User: The target is ketosteroid isomerase: MPSNEEIIRELYAASEGRGLDAEKFVSMFSDQGYMWDMASGMKFRGQAIGGCIAGFASAFPDVHRELLSIYVAKNVVVVELATRGTHKGELPLASGTLAPTGKTIDVPSCDVFHLENGKVISFHCYNEASVMQQQLGVGLG

The starting nanobody, numbered sequentially along its chain, is: QLQLVESGGGLVQAGGSMRLSCAASRNIKYFFMGWHRQAPGKQRELVAKIFFDSTEYADSVKGRFTISRDNTKNTVYLQMNSLKVEDTAVYYCAAEFPFVLVFYWGQGTQVTVSS

Advisor: Every structure and effect here is predicted, and none is measured.

User: Predict how swapping the binder's Ser54 to Arg and Thr55 to Phe affects complex formation.

Advisor: It is predicted to be strongly disfavoured. In CDR2, Ser54 rests against target Phe44 and hydrogen-bonds to the Arg45 backbone, while Thr55 only grazes target Met42. The variant has no reliable pose, and this trial cannot separate the swaps.

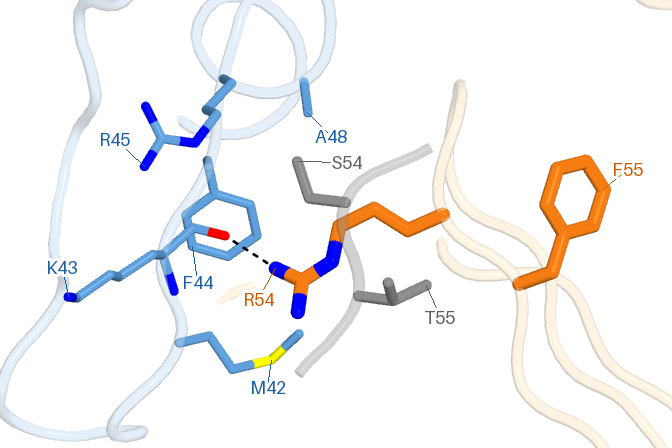
Ser54 to Arg and Thr55 to Phe near target Met42, Phe44 and Arg45, with old side chains gray, new ones orange and target residues blue. These views use one predicted model apiece and draw its polar contacts as dashes; the description keeps to bonds found in a majority of the models.

User: Is Lys49 to Asn likely to harm binding?

Advisor: Yes, it is predicted to be very harmful. Lys49 hydrogen-bonds to the target's Ser40 backbone and lies against Met42. Asparagine may be too short to do the same, though its placement is uncertain.

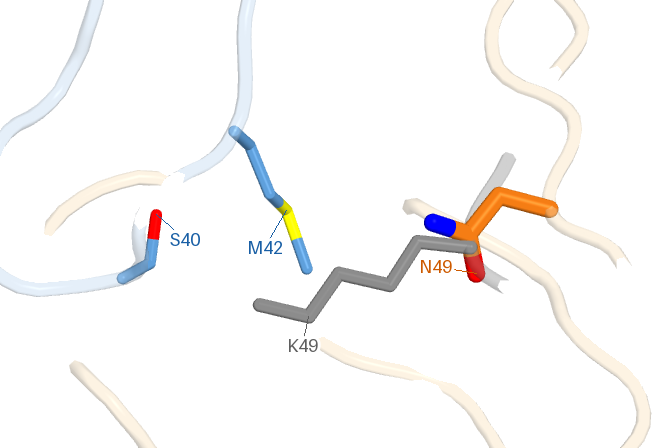
Lys49 to Asn beside target Ser40 and Met42.

User: How does binding shift, if at all, with Asp53 to Ile?

Advisor: Predicted binding shifts sharply downward. Asp53 only brushes target Arg45 and Ala48, and the variant has no dependable pose, so contacts do not explain the loss.

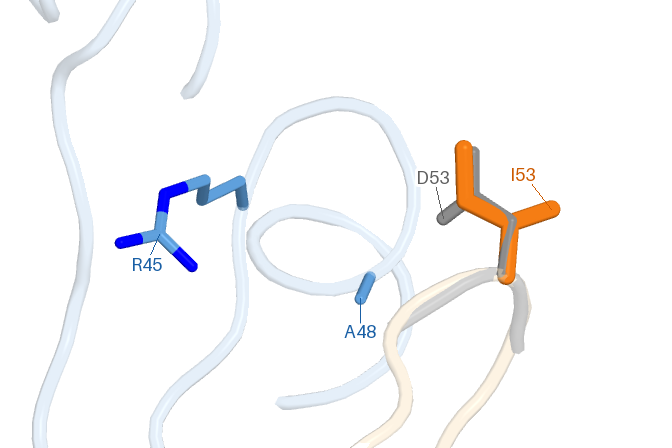
Asp53 to Ile, laid onto the earlier design's pose, near target Arg45 and Ala48.

User: Is it true that Ser54 to Val leaves binding unaffected?

Advisor: No, predicted binding drops steeply. No trustworthy pose emerges, but valine is branched and lacks a hydroxyl, so it may fit poorly where serine meets the target's Arg45 backbone.

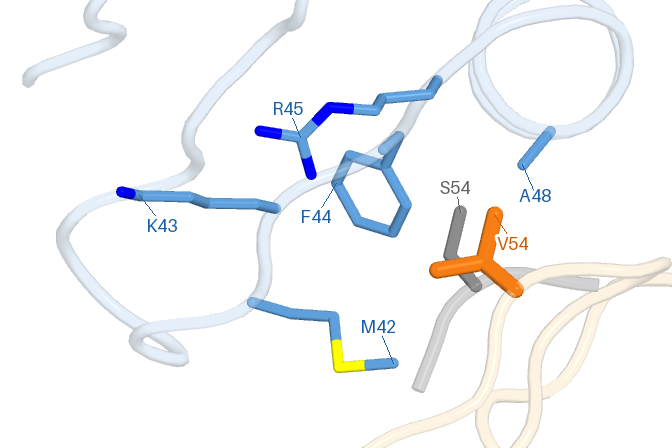
Ser54 to Val beside target Phe44 and Arg45.

User: Predict the effect of Ser54 to His with Glu56 to Phe.

Advisor: Complex formation is predicted to be heavily disfavoured. Rings replace the serine at target Phe44 and the glutamate at target Met42. Either might crowd this strand, but the binder cannot be placed reliably.

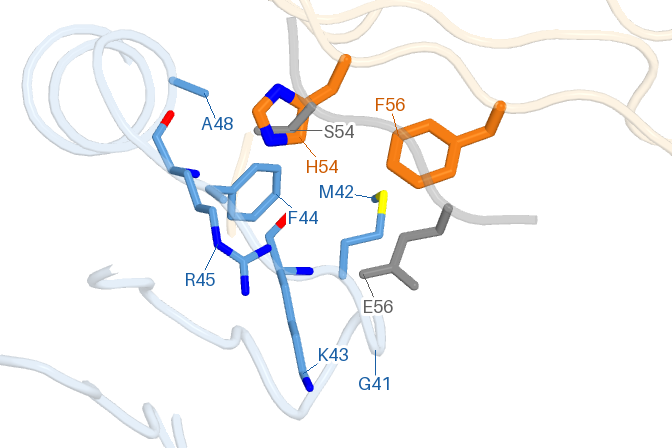
Ser54 to His and Glu56 to Phe along target Met42, Lys43 and Phe44.

User: Is Ser54 to Arg alone likely to be harmful?

Advisor: Yes, a large loss is predicted even without the Thr55 swap. The pose is unresolved, but arginine is plausibly too long for serine's place against target Phe44 and Arg45.

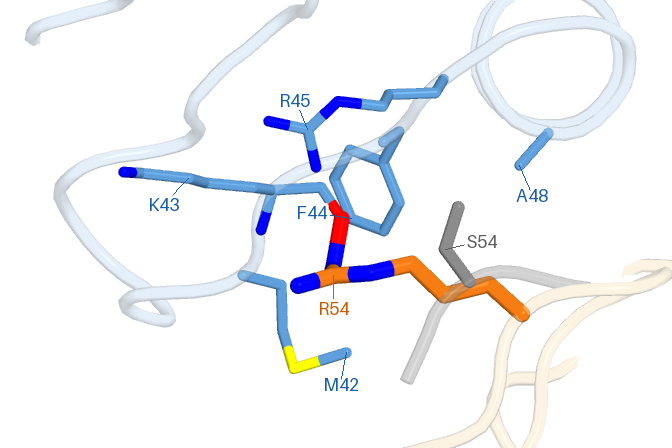
Ser54 to Arg near target Phe44, Arg45 and Ala48.

User: Can you tell me how binding shifts with Phe97 to Met?

Advisor: It is predicted to shift far downward. Phe97, in CDR3, sits against target Phe56 and Leu91. Flexible methionine yields no settled pose, suggesting that this hydrophobic patch prefers a broad, rigid ring.

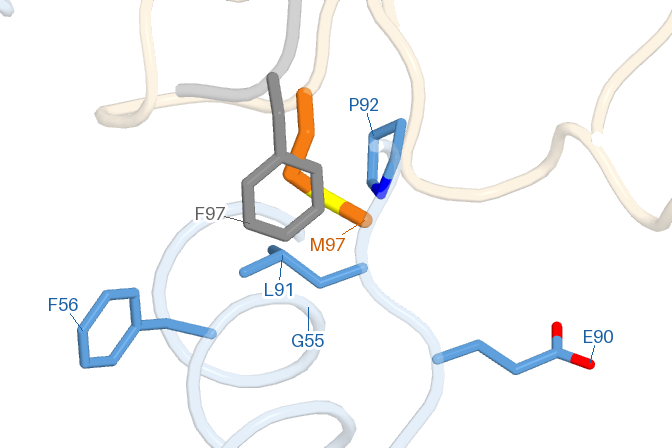
Phe97 to Met beside target Phe56 and Leu91.

User: Would Pro98 to Asn leave binding unaffected?

Advisor: No, predicted binding falls greatly. Pro98 only skims target Asp37 and Cys52, so contacts say little about why the variant lacks a credible pose. Proline's rigidity may hold CDR3 in shape.

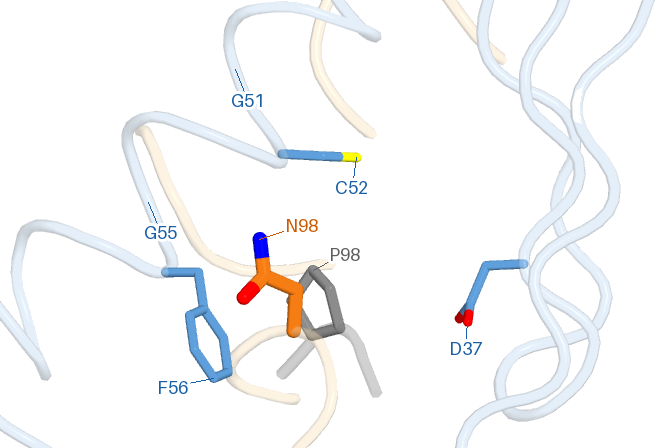
Pro98 to Asn near target Asp37 and Cys52.

User: Predict the outcome of Phe31 to Leu on complex formation.

Advisor: It is predicted to be favoured, and this variant replaces the starting design as the parent. Both side chains touch target Pro92, so that contact needs no ring. Elsewhere, Leu101 leaves target Ala129, and Tyr104 loses its packing against target Leu93 and its bond to the Pro92 backbone. These changes do not explain the gain.

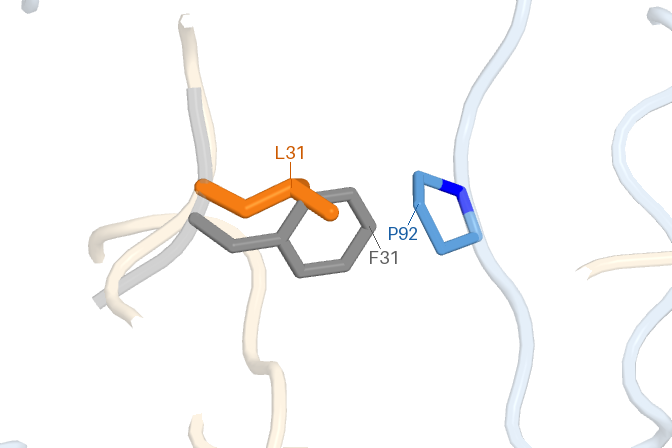
Phe31 to Leu beside target Pro92.

User: Is Tyr30 to Ser with Phe52 to Gln likely to hurt binding?

Advisor: Yes, severe harm is predicted. The parent's rings cover a target helix, Tyr30 over its Gly51, Ala54 and Gly55, and Phe52 over its Ala48 and Gly51. Smaller polar residues probably cover this flat surface poorly, though the pose is uncertain and neither swap is isolated.

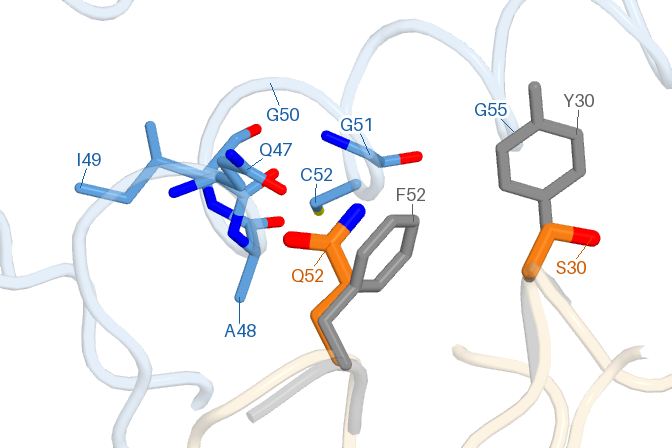
Tyr30 to Ser and Phe52 to Gln, laid onto the parent's pose, near target Ala48, Gly51 and Gly55.

User: How does binding shift, if at all, with Ser54 to Arg on this parent?

Advisor: It shifts sharply downward in the prediction. Again no reliable pose appears, consistent with arginine crowding the spot where serine meets target Phe44 and Arg45.

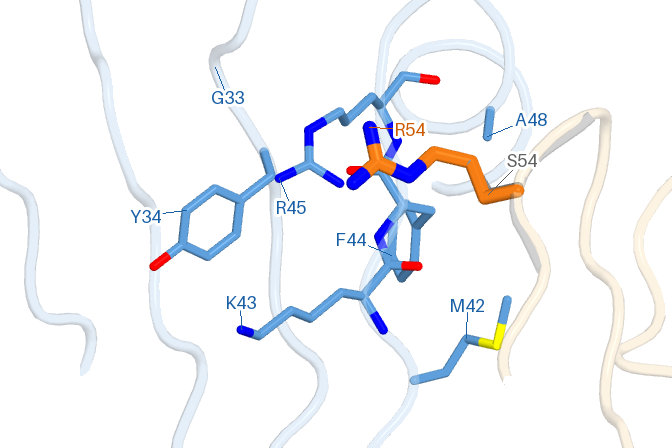
Ser54 to Arg, laid onto the parent's pose, near target Phe44 and Arg45.

User: Is it true that Glu96 to Asp with Val100 to Ile leaves binding unaffected?

Advisor: No, binding is expected to drop. Asp96 grazes target Ser40 as glutamate does, and Ile100 keeps valine's contact with target Met132 and backbone bond to Gln133. CDR3 gains contacts with target Met35, Ser40 and Pro92, while Phe32 leaves target Asp37 and Ser54 leaves target Phe44. This trade does not clearly explain the loss or implicate either swap.

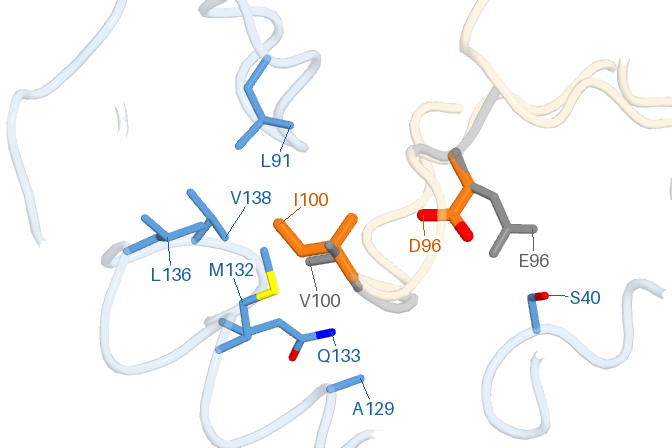
Glu96 to Asp and Val100 to Ile near target Ser40, Met132 and Gln133.

User: Predict what Phe32 to Ile does to complex formation.

Advisor: It is predicted to be favoured, making this the new parent. Ile32 keeps the ring's contacts with target Met42 and Phe44 but drops those with polar Asp37 and Ser40. The binder's Phe51, Pro98 and Phe99 now reach target Met42, Phe44 and Met35 respectively, though Ser54 leaves target Phe44 and Val102 leaves target Val138. The smaller side chain may let its hydrophobic neighbours settle closer.

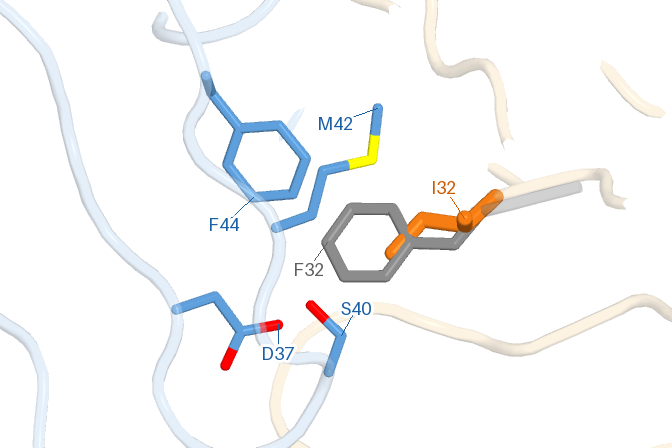
Phe32 to Ile among target Asp37, Ser40, Met42 and Phe44.

User: Is Lys49 to Ile with Leu101 to Tyr likely to be harmful?

Advisor: Yes, weaker binding is predicted. Tyr101 reaches more of the target than leucine, adding hydrogen bonds to its Asp37 and Asn127. Ile49 still touches target Met42 but loses the Ser40 backbone bond. Ser54 also loses its bond to target Arg45, and Phe51 and Glu56 leave target Met42. Loosening CDR2 may outweigh tyrosine's additions, though the swaps are not separated.

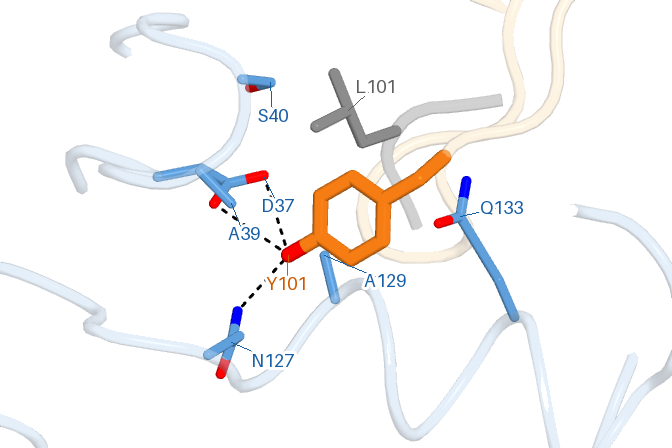
Leu101 to Tyr near target Asp37, Asn127 and Gln133.

User: Can you tell me how binding shifts with Tyr30 to Leu?

Advisor: Predicted binding shifts downward. Leu30 keeps target Gly51 and Gly55 but misses Ala54, while target Phe44 trades binder Pro98 for Ser54. A flat ring probably covers this glycine-rich helix face better than a branched chain.

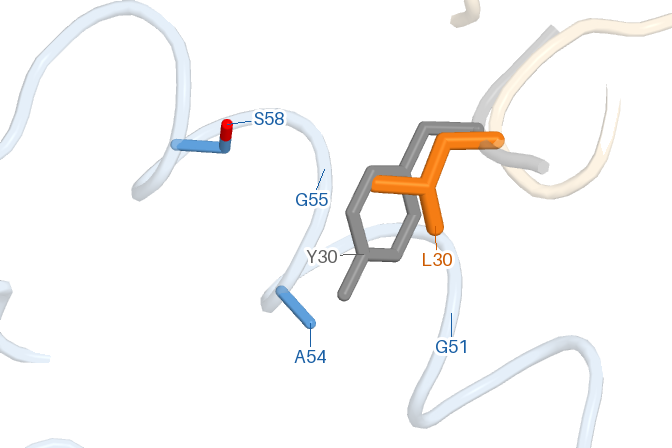
Tyr30 to Leu near target Gly51, Ala54 and Gly55.

User: Would Glu56 to Leu with Leu101 to Gly leave binding unaffected?

Advisor: No, predicted binding rises, and both swaps join the parent. Leu56 gives up glutamate's bond to the target's Lys43 backbone but stays against Met42, plausibly a better match for a nonpolar side chain. Gly101 loses target Ala39 yet keeps the backbone bond to Gln133. Ser54 regains target Phe44, and Phe97 reaches target Ala59. Neither swap can be credited alone.

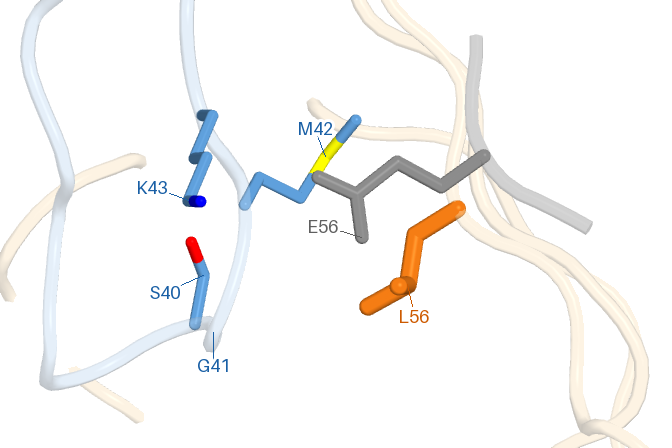
Glu56 to Leu beside target Met42 and Lys43.

User: Predict the outcome of Ser54 to Asp.

Advisor: It is predicted to leave complex formation about the same, so the parent stays. Asp54 keeps the contact with target Phe44 and the bond to the Arg45 backbone, suggesting that a short polar residue fits. The binder's Leu2, Phe97 and Pro98 lose touch with target Leu98, Ala59 and Phe44 respectively, at no evident cost.

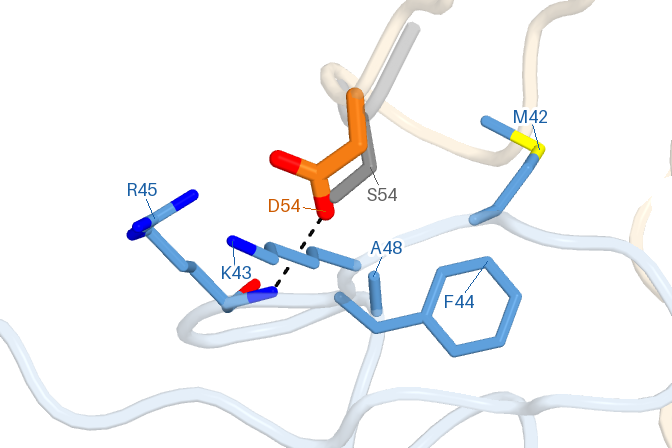
Ser54 to Asp beside target Phe44 and Arg45.

User: Which design ranks best overall, and what does this target want?

Advisor: The best carries Phe31 to Leu, Phe32 to Ile, Glu56 to Leu and Leu101 to Gly. It is predicted to bind far better than the start, with a confidently modelled interface.

Its sequence is: QLQLVESGGGLVQAGGSMRLSCAASRNIKYLIMGWHRQAPGKQRELVAKIFFDSTLYADSVKGRFTISRDNTKNTVYLQMNSLKVEDTAVYYCAAEFPFVGVFYWGQGTQVTVSS

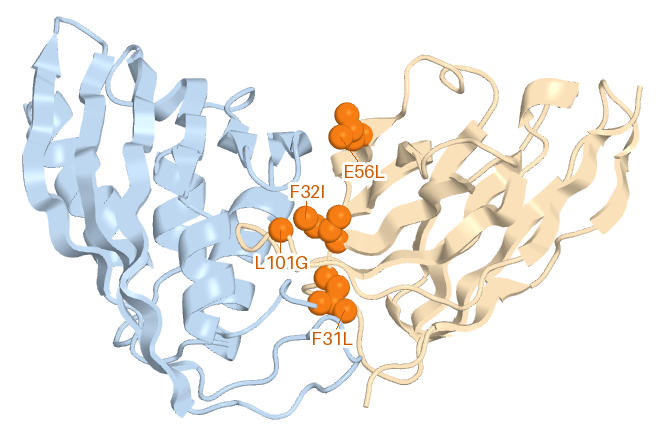
The final complex, with the target pale blue, the binder pale orange and side chains that differ from the start as orange spheres.

The predictions favour hydrophobic cover of the target's Met42 and Phe44, supplied by binder Ile32, Phe51 and Leu56. Alongside, they favour backbone hydrogen bonds from Lys49 to target Ser40 and from a short polar residue at 54, serine or aspartate, to target Arg45.

They also favour rings along the target helix, at binder Tyr30, Phe97 and probably Phe52. In CDR3, Pro98 is best kept, and Phe99, never varied, lies against target Cys52, Phe56 and Cys125. Leucine suffices at binder position 31, and glycine at 101 preserves the backbone bond to target Gln133.

They disfavour arginine or valine at binder position 54, isoleucine at 53, and replacing Lys49 with a shorter residue. Extra contacts in one loop do not ensure better predicted binding when another loop loses its hold.